# An antibody Fv against a Bacteroidota SRCR domain-containing protein

The binder covers a patch of β-strands and adjoining loops on an SRCR domain-containing protein from Bacteroidota. The strands present a mixture of hydrophobic, polar and charged side chains, while the loop residues are polar or charged.

Target sequence: MLLKLFIMISILSKPFINSCEVNQDSCILIVHFKSKKCGFINIYREQIIFQFSCGWNNIGKGALNIGEVSFNYENGQLLIYKISNHKKILALKCDENVYRIAFDFISGTK

Starting Fv: VH: QVQLQESGPGLVKPSQTLSLTCSFSGFSLSIYSQGVGWIRQPSGKGLEWLAHIEYDDKKYYNPSLKSRLTISKDTSKNQVSLKITSVTAADTAVYFCARGLVLVKFFDSWGQGTLVTVSS VL: DIQMTQSTSSLSASVGDRVTITCRASQSIDDDLNWYQQKPGKAVKLLIYWAKYLFSGVPSRFSGSGSGTDYTLTISSLQQEDFATYFCQQSYSTPWTFGQGTKLEIK

Here is the predicted structure of the unmutated complex.
Amino acid sequence: MLLKLFIMISILSKPFINSCEVNQDSCILIVHFKSKKCGFINIYREQIIFQFSCGWNNIGKGALNIGEVSFNYENGQLLIYKISNHKKILALKCDENVYRIAFDFISGTK
Amino acid sequence: QVQLQESGPGLVKPSQTLSLTCSFSGFSLSIYSQGVGWIRQPSGKGLEWLAHIEYDDKKYYNPSLKSRLTISKDTSKNQVSLKITSVTAADTAVYFCARGLVLVKFFDSWGQGTLVTVSS
Amino acid sequence: DIQMTQSTSSLSASVGDRVTITCRASQSIDDDLNWYQQKPGKAVKLLIYWAKYLFSGVPSRFSGSGSGTDYTLTISSLQQEDFATYFCQQSYSTPWTFGQGTKLEIK
Repeated sequence: MLLKLFIMISILSKPFINSCEVNQDSCILIVHFKSKKCGFINIYREQIIFQFSCGWNNIGKGALNIGEVSFNYENGQLLIYKISNHKKILALKCDENVYRIAFDFISGTK
Repeated sequence: QVQLQESGPGLVKPSQTLSLTCSFSGFSLSIYSQGVGWIRQPSGKGLEWLAHIEYDDKKYYNPSLKSRLTISKDTSKNQVSLKITSVTAADTAVYFCARGLVLVKFFDSWGQGTLVTVSS
Repeated sequence: DIQMTQSTSSLSASVGDRVTITCRASQSIDDDLNWYQQKPGKAVKLLIYWAKYLFSGVPSRFSGSGSGTDYTLTISSLQQEDFATYFCQQSYSTPWTFGQGTKLEIK
């Protein structure tokens, strides 16, 4: 699986998150690029499942256990870090209200 | 949490239509990414995927049986139905319904299964 | 249609053994491979998705590996509750197809 470094994509047009679909056991962050849906981050039970096809450098799929990562919001971006070593796993442009919905969902599942 | 339960006739005569219902709780087919599939297992044999229906009413059928299958949903009742026309003894199996998430395409919650026997 | 082949239909092992179950696809499936456990009278359980990711609540003794056409499920230290039938399933293209299963039995 190839997950391109999102730090490189911050230079130009960037994928972004502007909505979250919430149900009983998931919160799905929908990723857009050039006005088209191109991926997702699914906070599902105790896992974060993601898949992207958002331009030539934003292709990949994978999963993380929610207890192994932390979520932060800085400078208009959702940031996901691995707790054990503070390495940045994901950085995506994200509306703040959508981040708060996702954060509240994660907090309620713990 | 997520639970699914199949119901069916138990016994069906050849050439008749088999009707199955999946009743579920813990999720809704009105919500993005949700789907329900049907899988069957003849006695002592492997699993065969039959059909799948998604939250936006998109439907998928196994091409080998497509002309005989109809899947539908009733979102307000949290139910999915499968009909199989013109049944034969080859349709004798345990029938499962399972929740499948559209984007990841795995079946994360299964019903217990219901046996359907096609016999004269 | 993509055929999924589990070359071993039955495997005998003892509690504590390391067990490997294999699955081969008739074409490359880009890691779109899931593993399921089935016991008589019980609901089927998802164990592994996308070849290597452990599903929520599944014990860590289960793991998956492989790529392209060749995939494996490994149980690192077999427990009494692990005696069951194991199926692989490709989710790369419809119809989604299953291997014929590998039954894991007490030696």

All structures here are computed, and every binding outcome is derived from them rather than measured. H: and L: mark the binder's heavy and light chains, each numbered sequentially, and residues without a prefix belong to the target. Each step is compared with the parent sequence, the best design up to that point.

## 1. What does L:Y53F do?

Prediction: L:Y53F is expected to enhance affinity and is carried forward. This CDR-L2 ring lies against G62 and A63 with or without its hydroxyl, suggesting that the nonpolar face is what counts. Elsewhere, L:D30 gains a salt bridge to K61, H:V104 reaches I49, and L:W50 trades contact with G62 for F40.

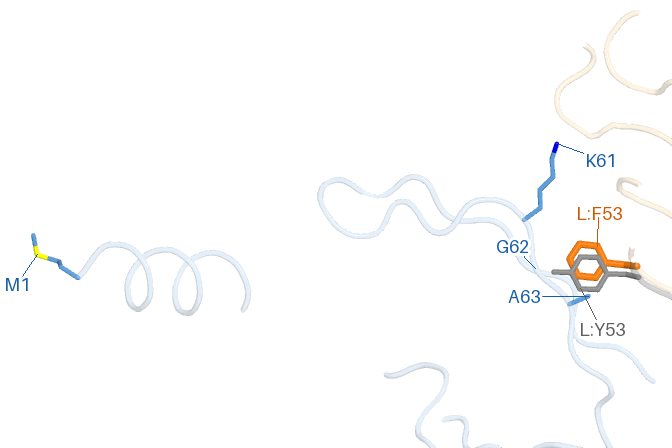
L:Y53F is shown near K61, G62 and A63, with the old side chain gray, the new one orange and target residues blue. The close-ups each come from a single predicted structure, whose polar contacts are dashed; some don't hold up in repeat predictions, and the text doesn't count them.

## 2. How does H:D108G/L:F53L fare?

Prediction: Modelled binding is far weaker, and the parent sequence stays. In the parent, H:D108 in CDR-H3 hydrogen bonds to Y44, and L:F53 covers G62 and A63. The variant cannot be placed reliably on the target, so its contacts are unknown and neither mutation can be singled out.

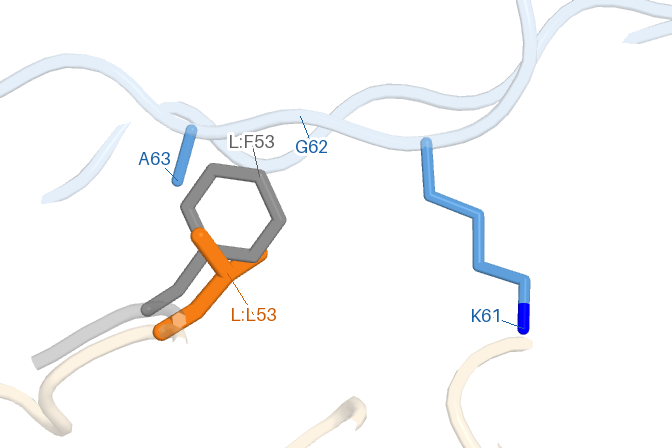
L:F53L is shown with K61, G62 and A63.

## 3. What follows from H:F106V/L:F53S?

Prediction: The calculation strongly disfavors this pair, which is dropped. It removes the H:F106 ring, which only grazes Y44, and the L:F53 ring over G62 and A63. Lost aromatic surface is a plausible cause, but no dependable arrangement of the complex emerges to confirm it.

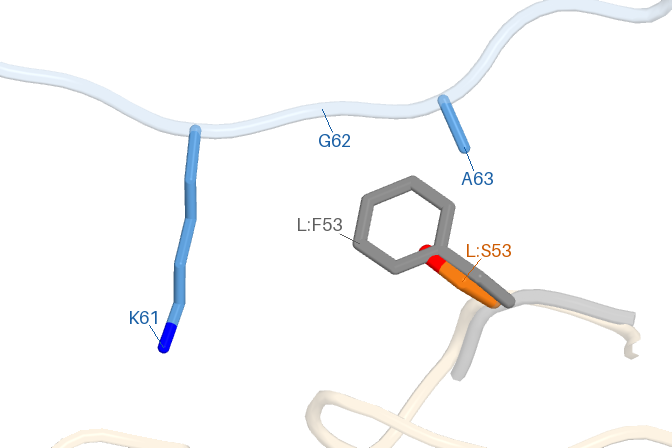
L:F53S appears beside K61, G62 and A63.

## 4. What is the effect of H:G26H?

Prediction: Computed binding is essentially unchanged, so glycine stays. Both residues only brush Q24 from this CDR-H1 position, and the added imidazole appears to find little to engage.

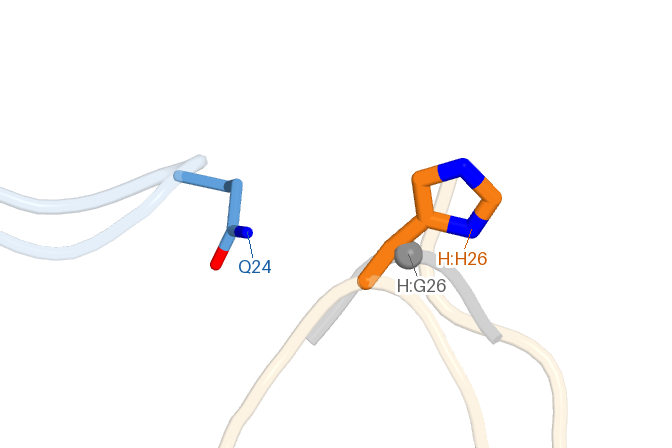
H:G26H is shown with Q24.

## 5. How does H:I31S/H:S33N compare?

Prediction: Predicted affinity is higher, and both CDR-H1 mutations are kept. H:S31 gives up most of isoleucine's contact with N23, while H:N33 settles against I28, which serine scarcely reaches. Between them, H:Y32 gains a hydrogen bond to K37, although L:S56 loses its packing against Q47. The loop may fit better overall, but the two contributions cannot be separated.

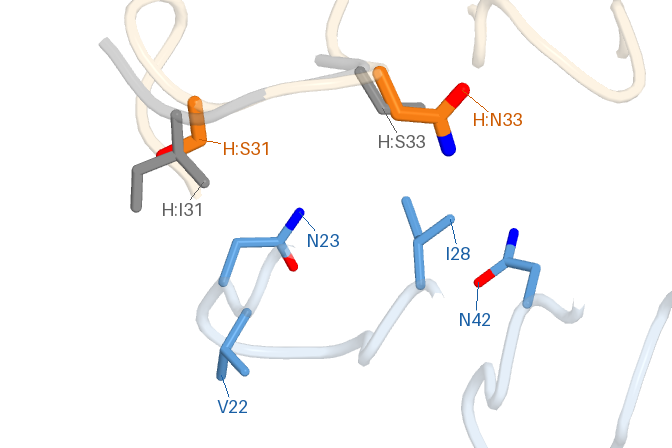
H:I31S/H:S33N is shown among V22, N23, I28 and N42.

## 6. What happens with H:L101Q/L:F55L?

Prediction: Modelled binding is stronger, making this the parent sequence. In CDR-H3, H:Q101 exchanges leucine's packing against Y44 for a hydrogen bond to N42. In CDR-L2, L:L55 rests against R45, whereas phenylalanine meets Y44.

H:F106 and H:D108 now pack against Y44, which loses its hydrogen bond with H:R99, and L:S56 shifts a hydrogen bond from E46 to the R45 backbone. The benefit may come from this joint rearrangement.

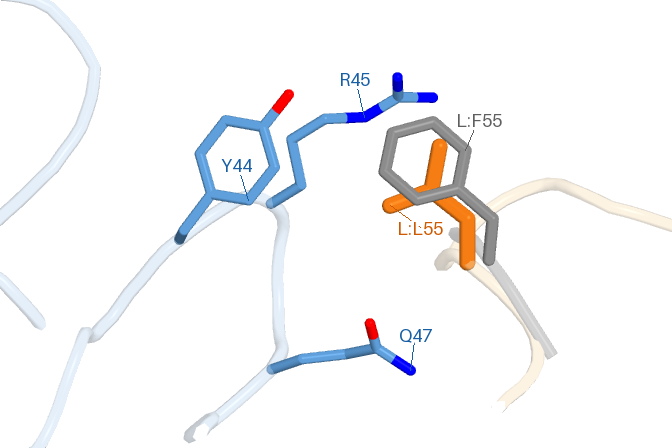
L:F55L appears with Y44, R45 and Q47.

## 7. What does H:R99N/L:S56T do?

Prediction: The pair is expected to reduce affinity and is set aside. Short, neutral H:N99 loses arginine's salt bridge to D25 and finds no lasting partner. L:T56 still bonds to the R45 backbone and touches Q47, but loses packing against R45 and a backbone hydrogen bond to Q47. New contacts, including a salt bridge from H:D108 to R45, apparently do not compensate.

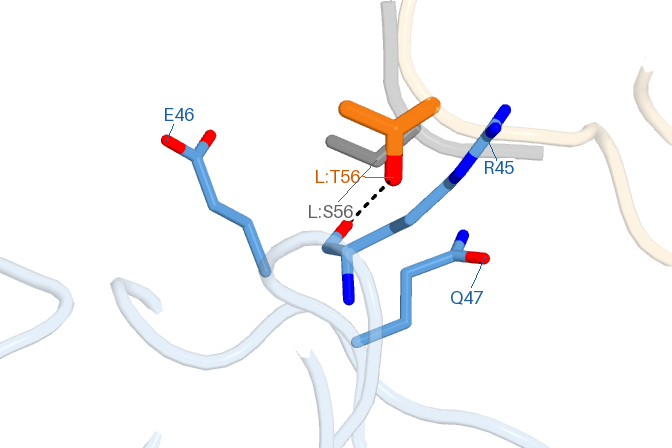
L:S56T is shown beside R45, E46 and Q47.

## 8. How does H:Y32F/H:N33G fare?

Prediction: Computed affinity is lower, so the parent sequence stands. H:F32 still lies against E21, I28 and I30 but has no hydroxyl to bond with K37, and H:G33 retains little contact with I28. The salt bridge from L:D30 to K61 also disappears. Either mutation could be responsible, and glycine may additionally loosen the loop.

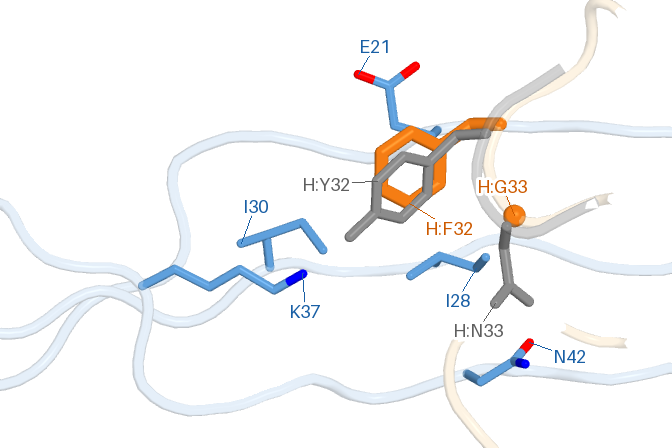
H:Y32F/H:N33G appears with E21, I28, I30, K37 and N42.

## 9. What follows from H:Y32N/L:F53N?

Prediction: Predicted binding is greatly reduced, and neither mutation is kept. H:N32 hydrogen bonds to E21 but loses I28, I30 and K37. L:N53 touches only A63, where phenylalanine spans K61, G62 and A63. Small polar amides probably cannot replace the broad packing surfaces of these rings.

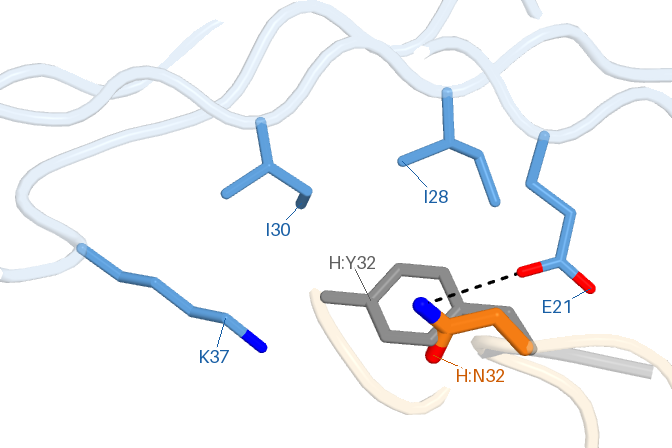
H:Y32N is shown with E21, I28, I30 and K37.

## 10. What is the effect of L:D30E?

Prediction: Modelled affinity is about the same, and aspartate remains. Glutamate at this CDR-L1 position preserves the backbone hydrogen bond to K61 but loses the salt bridge. That bridge therefore seems to add little, perhaps because L:D32 also pairs with K61.

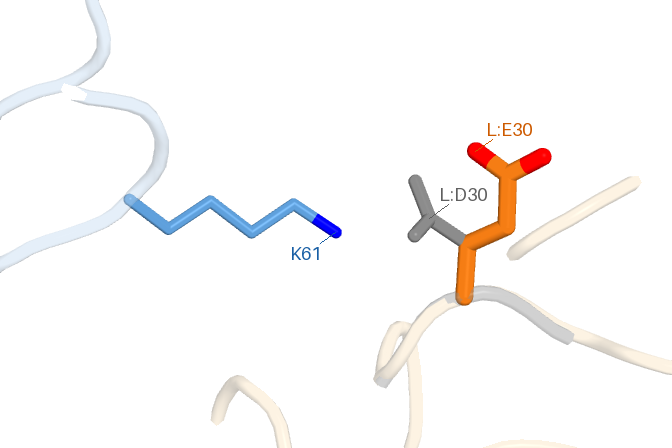
L:D30E appears next to K61.

## 11. How does H:L103K/L:Y49L compare?

Prediction: Computed binding is much weaker, leaving the parent sequence in place. H:L103 in CDR-H3 sits against I28 and F40, whereas lysine makes no stable contact, plausibly because its charge suits that hydrophobic patch poorly. In the framework, L:L49 keeps I49 but loses tyrosine's contact with A63 and hydrogen bond to Q47. Packing around Y44 also thins, and both mutations may contribute.

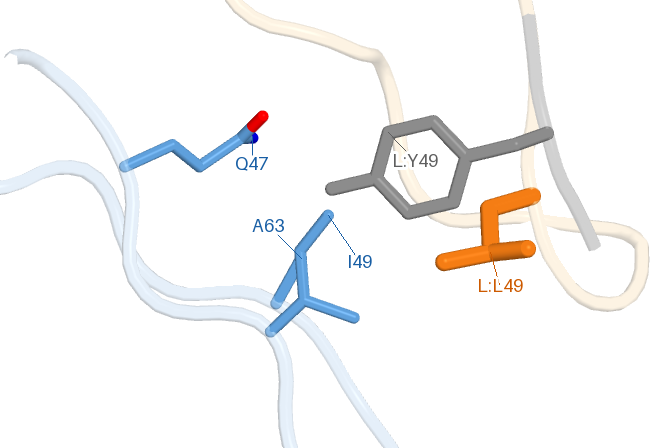
L:Y49L is shown with Q47, I49 and A63.

## 12. What happens with H:G26H/L:L55K?

Prediction: This pair is disfavored by the calculation and is dropped. H:H26 again only skims Q24. L:K55 loses leucine's packing against R45 and hardly reaches Q47, while H:F106 and H:D108 lose contacts with Y44. Since H:G26H alone is neutral on an earlier parent, the lysine is the likelier cause, perhaps because it puts positive charge near R45.

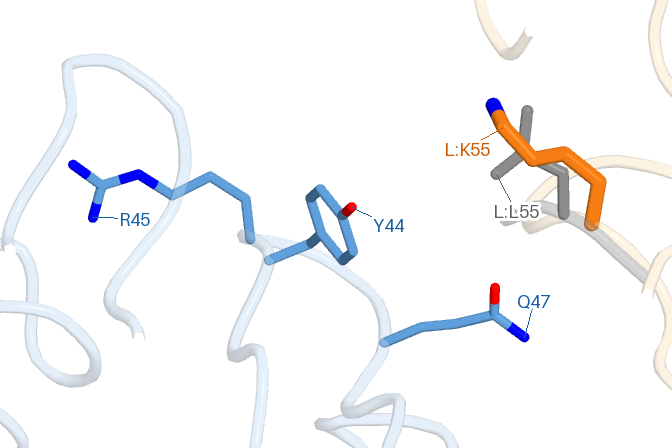
L:L55K appears beside Y44, R45 and Q47.

## 13. What does H:G26Y/L:L55S do?

Prediction: Predicted affinity is lower, and the parent sequence is retained. H:Y26 makes only glancing contact with Q24 and D25. L:S55 leaves R45, and H:F106 and H:D108 again lose interactions with Y44. The resemblance to step 12 suggests that losing leucine's nonpolar bulk matters more than charge, although H:Y26 is not tested alone.

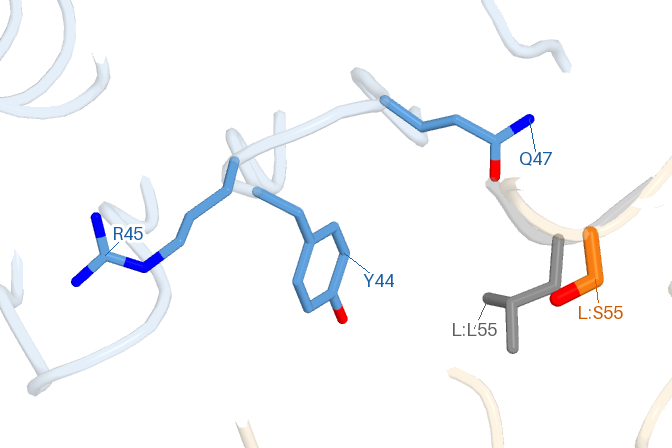
L:L55S is shown with Y44, R45 and Q47.

## 14. How does H:D108N/L:D30N fare?

Prediction: These mutations are expected to reduce affinity sharply and are not kept. Each turns a carboxylate into a neutral amide. H:N108 loses both the hydrogen bond and the packing with Y44, while L:N30 keeps its backbone bond to K61 without the salt bridge. That bridge appears dispensable in step 10, which points tentatively to H:D108N.

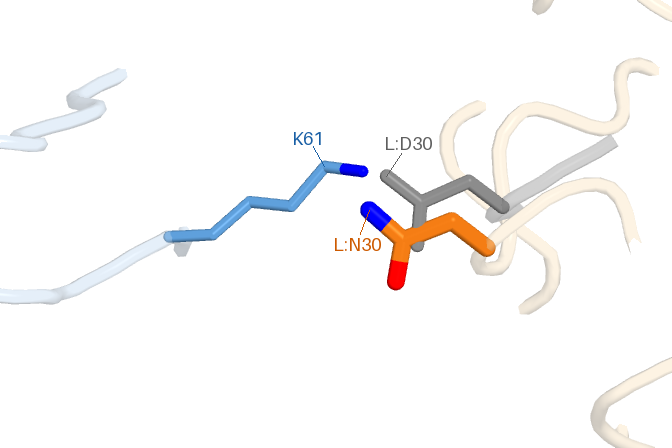
L:D30N is shown beside K61.

## 15. What follows from H:G100L/L:Y49F?

Prediction: Modelled binding is improved, and both mutations are carried forward. Neither glycine nor leucine at H:100 in CDR-H3 holds a contact with the target. L:F49 keeps I49 and A63 but gives up the hydrogen bond to Q47. H:Q101 moves from bonding with N42 to packing against Y44, and L:L55 and L:S56 lose contacts with R45. These changes do not readily explain the gain, though replacing glycine might stiffen the loop.

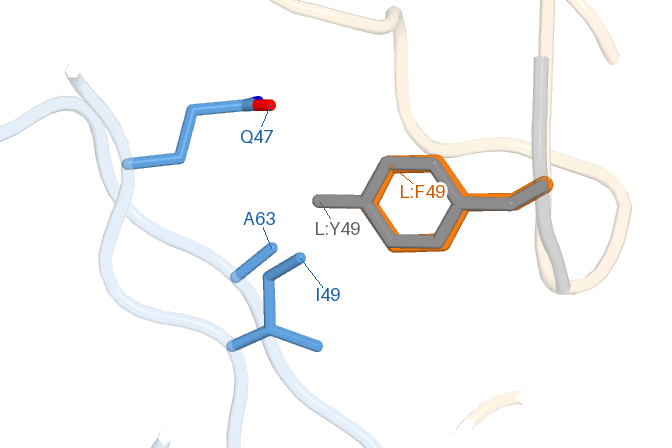
L:Y49F appears with Q47, I49 and A63.

## Which design ranks highest?

The design from step 15 ranks highest, with predicted binding far stronger than at the start and a confidently modelled interface. It carries H:I31S/H:S33N/H:G100L/H:L101Q and L:Y49F/L:Y53F/L:F55L.

Final Fv: VH: QVQLQESGPGLVKPSQTLSLTCSFSGFSLSSYNQGVGWIRQPSGKGLEWLAHIEYDDKKYYNPSLKSRLTISKDTSKNQVSLKITSVTAADTAVYFCARLQVLVKFFDSWGQGTLVTVSS VL: DIQMTQSTSSLSASVGDRVTITCRASQSIDDDLNWYQQKPGKAVKLLIFWAKFLLSGVPSRFSGSGSGTDYTLTISSLQQEDFATYFCQQSYSTPWTFGQGTKLEIK

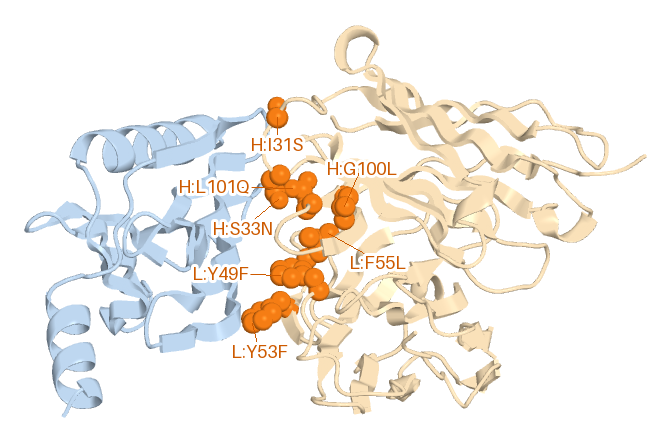
The whole final complex is shown with the target pale blue, the binder pale orange and side chains that differ from the start as orange spheres.

## What does this target want from a binder?

The predictions favor aromatic and hydrophobic cover over the strands. H:Y32 lies across E21, I28 and I30, with H:N33 also against I28, while H:L103 and H:V104 meet F40. L:F49 and L:W50 share I49, and L:F53 spans K61 to A63. Phenylalanine suffices at L:49 and is preferred to tyrosine at L:53.

The favored design also surrounds Y44 with H:Q101, H:F106 and a hydrogen-bonding aspartate at H:108. Opposite charges pair H:R99 with D25, and L:D30 and L:D32 with K61, while L:L54 and L:S56 make backbone hydrogen bonds to Q47. Histidine at H:26 and glutamate at L:30 make little predicted difference.

The calculations argue against replacing the rings at H:32, H:106, L:49 or L:53 with smaller nonaromatic side chains, removing the charge at H:99 or H:108, and putting polar residues in place of leucine at H:103 or L:55. These cautions rest on paired mutations, so each is less certain for one position than for the pair tested.